Our starting design is a 94-residue helical minibinder that lies against its target, a HEPN domain-containing protein, with its fourth and fifth helices. Every structure and outcome we will see is computed, with nothing measured in a lab.

Here is the target: MDLIKITPNKERARNILSMIALIEERIKLQNVEKMAALIISDYYEIIKELITAILLVDGYKTLSHKDLIDYVKEKYKEFSQHEISVLDNLRILRNRIAYEGFHIEKSHLSRNEYLFKSIIIKLRKILEEKGI

And here is the starting design: GKFKKIAEEALEALEKKDLKKIYELVQKVIKEANKEVVVKFAEILKKIGDDYADLYIYVNEVLIFAEGIPDPEKEMIEILEELLEVIKKKIEEQ

Here is the predicted structure of the unmutated complex.
């Protein structure tokens, strides 16, 4: 895990939360029957940006998305190995969608959406406790 | 027992990248409908790695559900049935 130390930056973290709100609105507008892969990609984007905001408040940035997940795994023990596995599989899936045009079934979203939402709630709680 | 033979065949099919054999083995595991067999089979199939990332995603999802809920057999079988369709498409692309 390659961390770059920076000056903690709560203002950038708050700006990220504003952008996340827009992504959440975009999810509501997407047709689940046709756009499941795009909705999954948007959930990943929300999670990635929440973790980035946590790092900014903690005084770090990373070079890769894998390092973001590794940071959470090592520094925030409230995330179980099960939840880390969900995040890592979501990262891999999003890369396949984005760069390979991979078709994932709506059923994947249906089975896993509650896990994505649960993780988002935990990430938001961490930021709230840090004054964001 | 019967799973030992399935495991041996799975390892050989992965080494040879024999998608038709992997397809047949997934079908057998679905018919067994047994959580322990499915989990052990998925752990073997994780060895397919990044070469078949599309298949790896389904194998990981099986294991996520096996750990994450009390009676995961329905979800695990549903995921494996979806994996069969992905493997079938990969075979057709060869």
């Amino acid at each position: 895990m390659d961390l770059i130390k920076i000056t903690p930056n709560k203002e950038r973290a708050r700006n990220i939360l504003s952008m996340i709100a827009l992504i959440e609105e975009r999810i509501k507008l997407q047709n689940v029957e046709k756009m499941a892969a795009l909705i999954i990609s948007d959930y990943y984007e929300i999670i990635k940006e929440l973790i980035t905001a946590i790092l900014l408040v903690d005084g770090y940035k990373t070079l890769s998305h894998k390092d973001l997940i590794d940071y959470v795994k090592e520094k925030y023990k409230e995330f179980s190995q099960h939840e880390i596995s969900v995040l890592d599989n979501l990262r891999i899936l999003r890369n396949r969608i984005a760069y390979e045009g991979f078709h994932i079934e709506k059923s994947h979203l249906s089975r896993n959406e509650y896990l994505f939402k649960s993780i988002i709630i935990k990430l938001r709680k961490i930021l709230e406790e840090k004054g964001i | 027992g019967k799973f030992k033979k399935i495991a041996e065949e799975a390892l050989e099919a992965l080494e040879k990248k024999d998608l038709k054999k992997i397809y047949e083995l997934v079908q057998k595991v679905i018919k067994e409908a047994n959580k322990e067999v499915v989990v052990k089979f998925a752990e073997i199939l994780k060895k397919i790695g990044d070469d078949y990332a599309d298949l790896y995603i389904y194998v990981n999802e099986v294991l996520i559900f096996a750990e994450g809920i009390p009676d995961p057999e329905k979800e695990m079988i549903e995921i494996l049935e979806e994996l069969l369709e992905v493997i079938k498409k990969k075979i057709e692309e060869q």

Binder helix 4 runs along the target from R96 and the F102 loop at one end to H82 at the other. Helix 5 lies beside it, facing target E105, S107 and R111. The starting design is our initial running best, and each variant is built on the running best and compared with it.

We begin with Y56F/Y58F/E75Y, and the predicted call is much weaker binding. Binder Y56 lay against target I92, Y58 touched F102 and I104 while hydrogen bonding to E105, and E75 grazed R111. The variant cannot be placed reliably, so its contacts are unknown. Losing the Y58 hydroxyl may matter, but no substitution is tested alone.

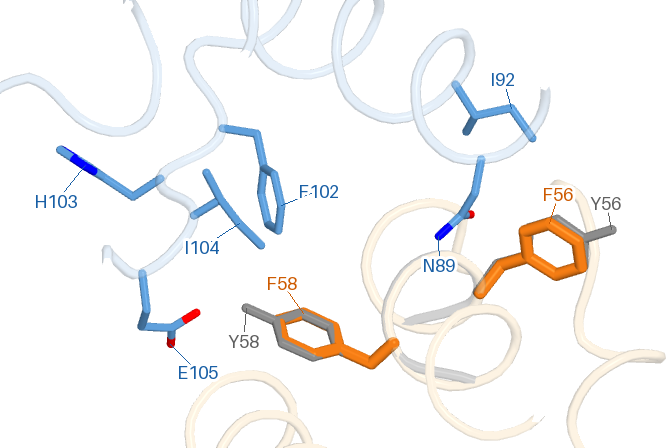
Y58F and Y56F laid onto the earlier pose near target I92, F102, I104 and E105, with old side chains gray, new ones orange and target residues blue. The close-ups each come from a single predicted structure, whose polar contacts are dashed; only those that persist from model to model count as bonds in the text.

With E67M/G68I/K89R, the modelled interface is plausibly more stable. Binder M67 keeps the glutamate's contact with target H82 and adds Q81. G68 hardly reached H82, whereas I68 settles against both H82 and L115. R89 brushes target F102 and H103, where the lysine had no lasting contact. Covering the H82 patch with nonpolar side chains is a likely explanation, and all three substitutions enter the running best.

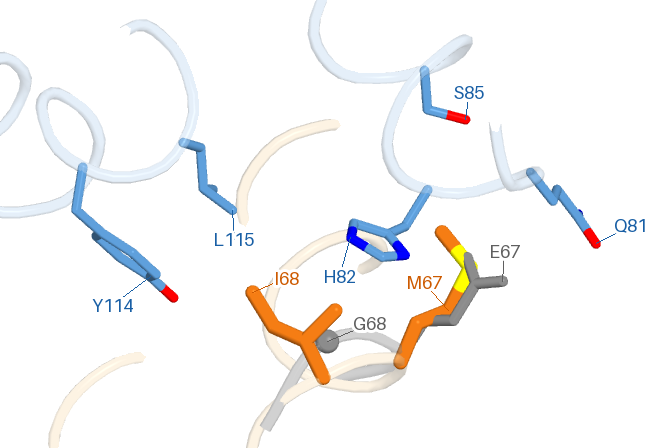
E67M and G68I beside target Q81, H82 and L115.

For A53I/I64L/F65A, the predicted outcome is a large loss of affinity. Binder I53 adds target I92 to its R96 contact, and L64 keeps V86 but trades S85 for H82. A65 gives up the phenyl ring's contacts with target R111 and N112, probably leaving a gap. Binder E61 also fits less closely against target H108, and M67 leaves Q81.

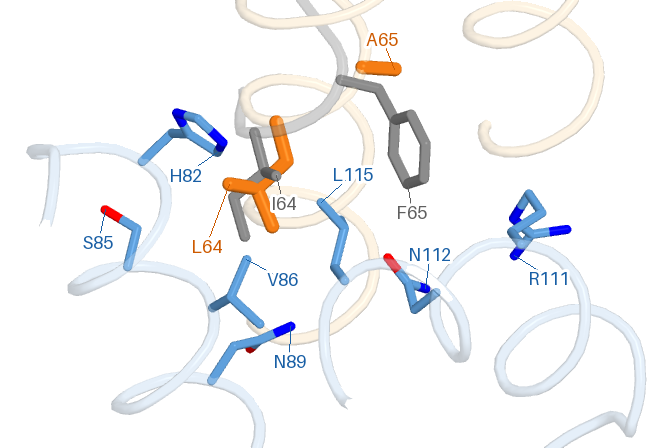
I64L and F65A among target H82, S85, V86, R111 and N112.

The modelled complex suggests that I64V/F65W/I68L loosens binding greatly. Binder V64 still meets target S85 and V86, and L68 still meets H82 and L115. W65 keeps R111, adds Y114 and hydrogen bonds to N112. These contacts do not explain the drop, though side-chain shape may matter.

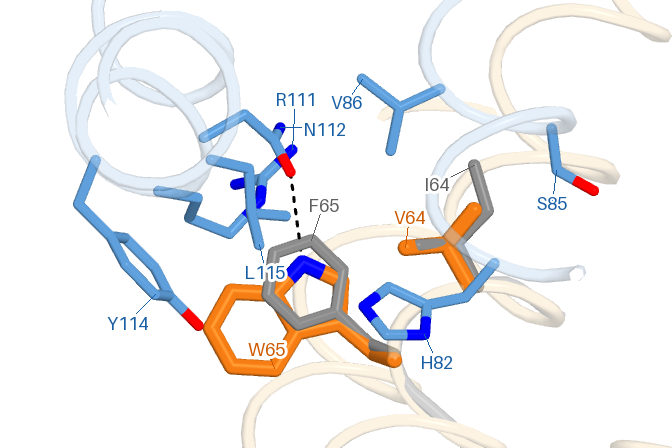
I64V and F65W near target S85, V86, R111, N112 and Y114.

Now F65H/E78Q/E82M, where the predicted call is reduced binding. Binder H65 hydrogen bonds to target N112 but loses the phenyl ring's fit against R111. Q78 only grazes R111, as the glutamate did. M82 stays beside target E105 but cannot keep the hydrogen bond to S107 or the salt bridge to R111. Loosening the hold on that arginine from two sides may be the cost.

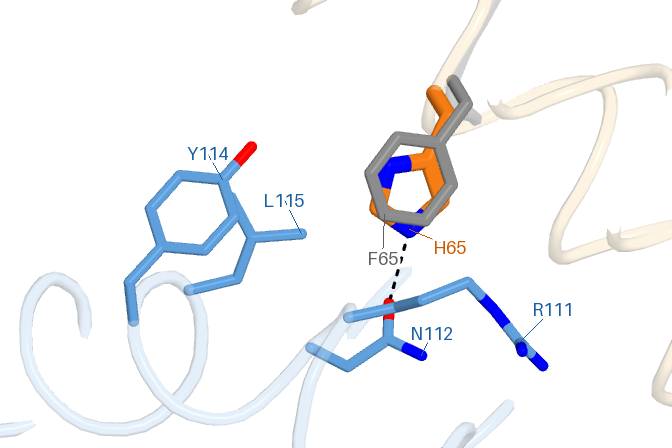
F65H beside target R111 and N112.

After D54F/I57Y/Y58L, the modelled interface is plausibly far less stable. Binder D54 formed a salt bridge with target R96 and touched F102, while F54 scarcely reaches either. Y57 keeps the backbone hydrogen bond to N89 and the L93 contact, but swaps I92 for F102, I104 and H108. L58 loses I104 and only skims H108 and R111. Extra aromatic bulk seems a poor exchange for the charge pair and the original fit.

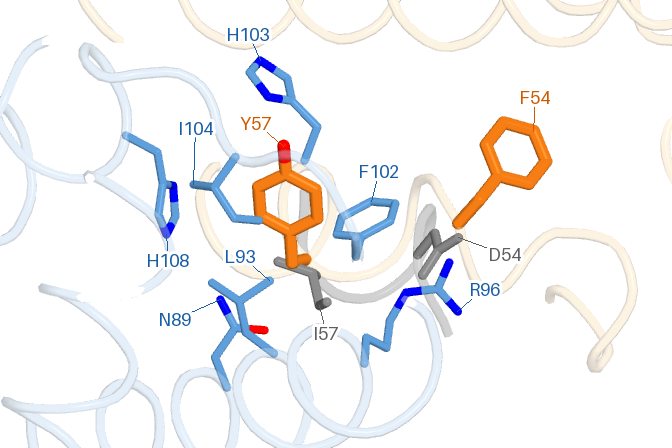
I57Y and D54F among target N89, L93, R96, F102, I104 and H108.

For F65T/I68W/V86I, we get a predicted loss of affinity. Binder W68 adds target Y114 to H82 and L115, and binder position 86 stays out of contact. The short T65 loses target R111 and N112. Binder R89 gains a salt bridge to target E105, but the gains apparently cannot make up for the missing ring.

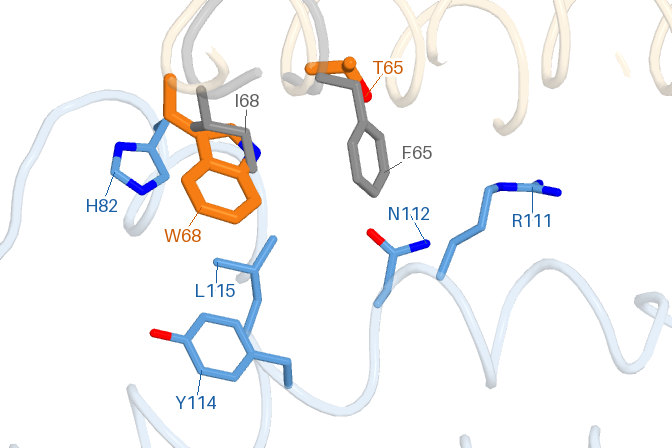
I68W and F65T near target H82, R111, N112, Y114 and L115.

Modelling suggests that I64S/M67L/I79L loosens binding sharply. Binder I64 covered target S85 and V86, M67 met Q81 and H82, and I79 supported R111. No dependable arrangement emerges for the variant. A small polar serine would plausibly leave target V86 poorly covered, though either leucine could contribute.

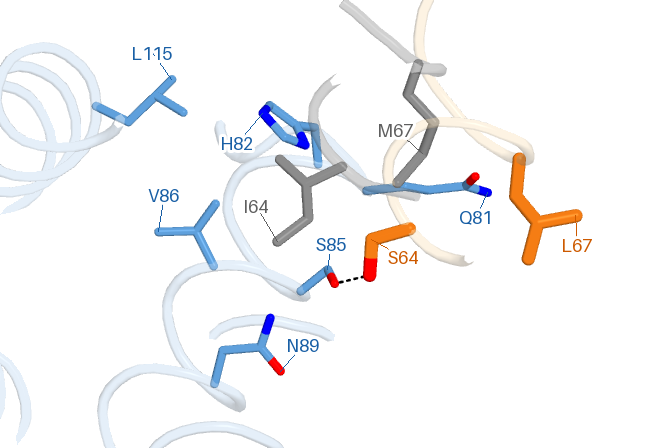
I64S and M67L near target Q81, H82, S85 and V86.

Take D54W/I57N/I64N, for which the predicted call is greatly reduced binding. Tryptophan removes the charge that paired with target R96. The asparagines put polar amides where isoleucines covered target I92 and L93, and S85 and V86. The new pose is uncertain, but this chemistry looks mismatched at each site.

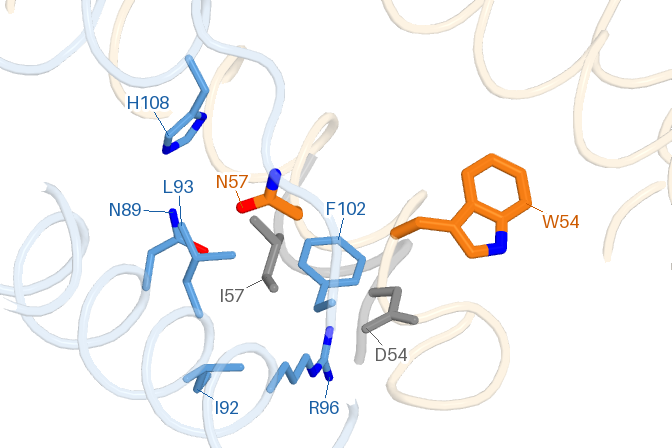
D54W and I57N near target I92, L93, R96 and F102.

With A53K/E82K/R89Q, the predicted interface is plausibly much less stable. Binder A53 sat against target R96, E82 bonded to S107 and R111, and R89 brushed F102 and H103. We have no trustworthy pose, but each new lysine would face a target arginine, so repulsion is a reasonable guess.

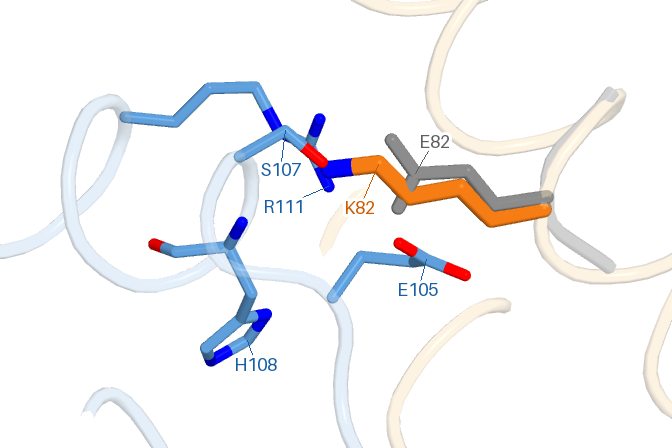
E82K laid onto the earlier pose near target E105, S107 and R111.

For Y56H/I64G/E82P, the prediction is a steep loss of affinity, with the binder's placement unresolved. Histidine offers target I92 a smaller, more polar ring, glycine removes the side chain covering S85 and V86, and proline cannot keep the bonds to S107 and R111. Glycine and proline may also unsettle the binder's helices.

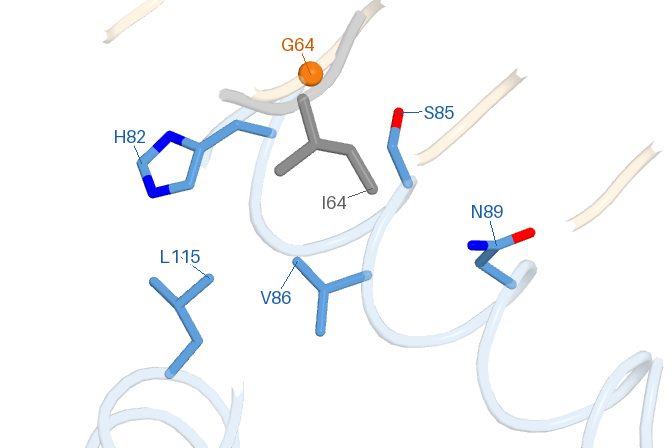
I64G laid onto the earlier pose near target S85 and V86.

The modelling indicates that E61L/E78D/K90R makes binding far looser, again without a reliable pose. Binder E61 hydrogen bonded to target H108 and N112 and formed a salt bridge with R111, none of which a leucine side chain can do. The other substitutions keep their charges, at position 78 on the fringe of target R111 and at 90 near R96. That makes E61L the natural suspect, though it is not isolated.

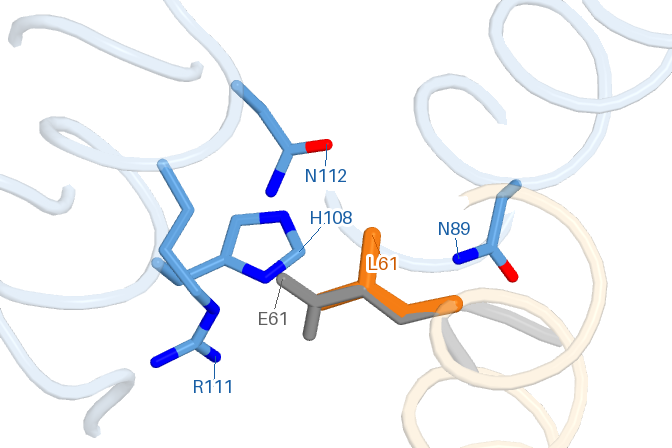
E61L laid onto the earlier pose near target H108, R111 and N112.

Next is F65Y/M67Q/I68L, and the predicted call is weaker binding. Binder Y65 replaces the phenyl ring's close fit with hydrogen bonds to target N112 and the R111 backbone. Q67 keeps H82 and gains a backbone hydrogen bond with it but loses Q81, while L68 keeps only L115. This end of the site appears to value nonpolar fit over added hydrogen bonds.

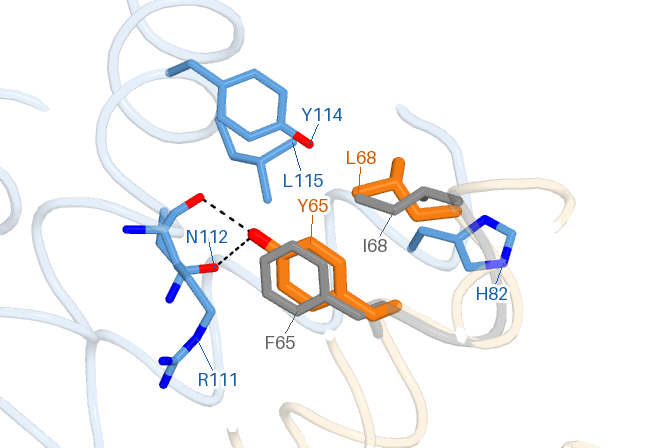
F65Y and I68L near target H82, R111, N112 and L115.

After A53P/E75V/V86L, the modelled interface is plausibly more stable. Binder P53 touches target R96 as the alanine did, and V75 now grazes R111. L86 reaches target F102, which the shorter valine did not. Binder Y58 also draws against target E105, F65 gains L115, and K90 is no longer close to the like-charged R96. The benefit may be spread over these adjustments, and all three substitutions join the running best.

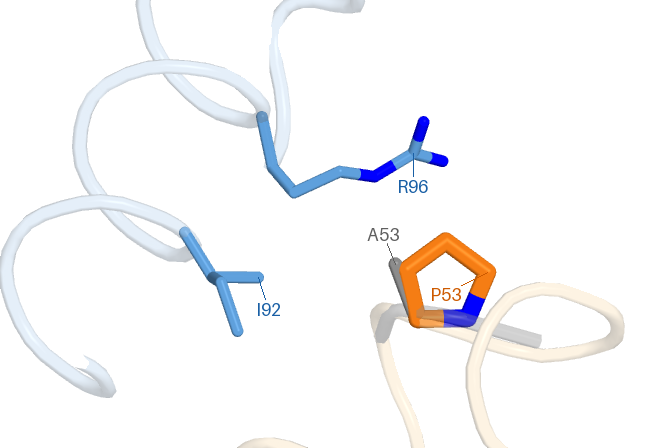
A53P beside target I92 and R96.

For E78S/E82D/E85K, the predicted outcome is essentially unchanged affinity. Binder S78 turns a glancing contact with target R111 into a hydrogen bond, D82 keeps the glutamate's bonds to S107 and R111, and K85 newly brushes E105. Binder Y58 loses target E105, while I57 gains R96 and F102, and F65 gains Y114. The changes seem to cancel, and the running best stays.

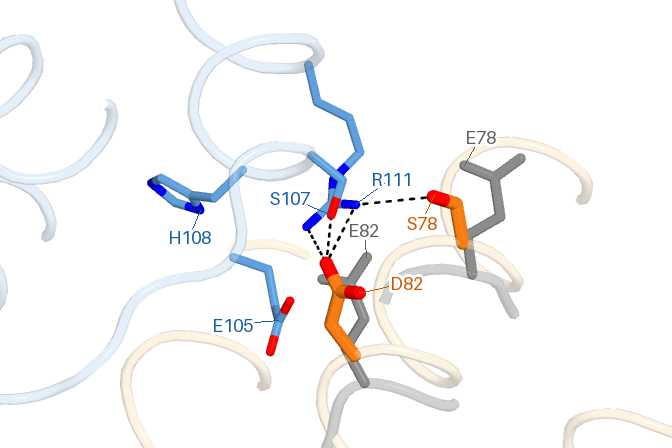
E82D and E78S near target E105, S107 and R111.

The modelled complex suggests that P53E/K74P/E82D loosens binding greatly. Binder E53 gains a salt bridge to target R96 and a contact with I92, P74 stays off the target, and D82 keeps its partners. Binder R89 gains a hydrogen bond to target H103, but Y58 loses I104 and E105. Since E82D was tolerated in the previous variant, the other substitutions are likelier causes, perhaps by shifting the helices.

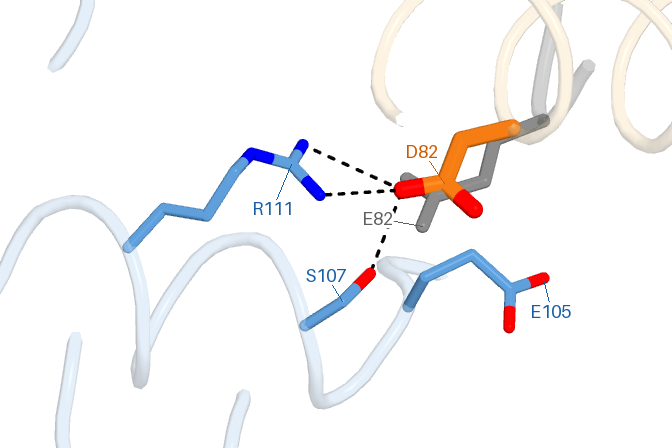
E82D beside target E105, S107 and R111.

With I64H/M67Y/I68N, the predicted call is much weaker binding. Binder H64 keeps target V86 but trades S85 for H82, and Y67 loses both Q81 and H82. N68 hydrogen bonds to H82 but gives up L115, as does binder F65. Stripping the nonpolar cover from this patch probably explains the fall.

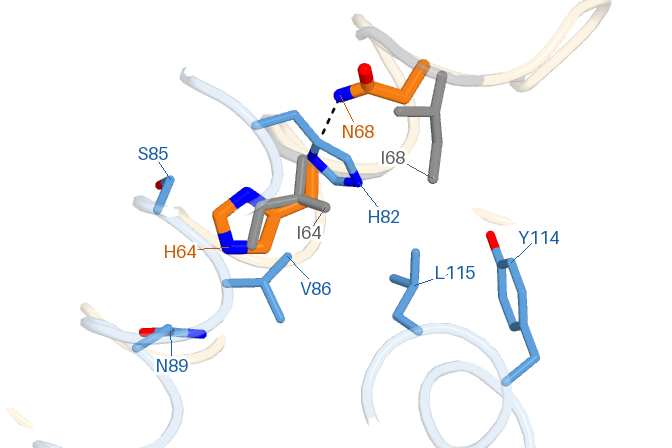
I64H and I68N among target H82, S85, V86 and L115.

The overall best therefore carries A53P/E67M/G68I/E75V/V86L/K89R. Its interface is confidently modelled, and it is predicted to bind far better than the start.

Here is its sequence: GKFKKIAEEALEALEKKDLKKIYELVQKVIKEANKEVVVKFAEILKKIGDDYPDLYIYVNEVLIFAMIIPDPEKVMIEILEELLELIKRKIEEQ

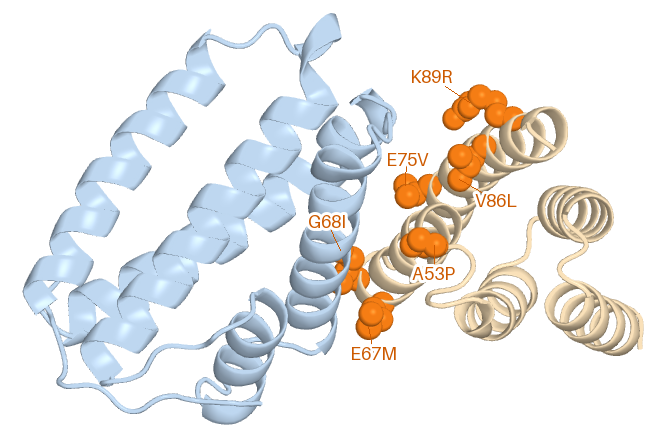
The final complex, with the target pale blue, the binder pale orange and side chains that differ from the start as orange spheres.

So what does this target want? Substitutions always came in groups, so each preference is an inference. The predictions favor a nonpolar stripe along binder helix 4, with I57 against target I92 and L93, I64 against S85 and V86, F65 against R111, N112 and L115, and M67 and I68 around H82. Every variant that replaced I64 or F65 fared worse, even with similar side chains. At the other end, they favor binder Y56 against target I92, Y58 and L86 against the F102 loop, and a compact residue at binder position 53.

They also favor acids facing the target's arginines: binder D54 for R96, E61 for R111 and its neighbors H108 and N112, and glutamate or possibly aspartate at binder position 82 for S107 and R111. They disfavor removing those acids, placing lysines opposite the arginines, putting glycine or proline within the contacting stretches of helix, and trading a snug nonpolar contact for an extra hydrogen bond.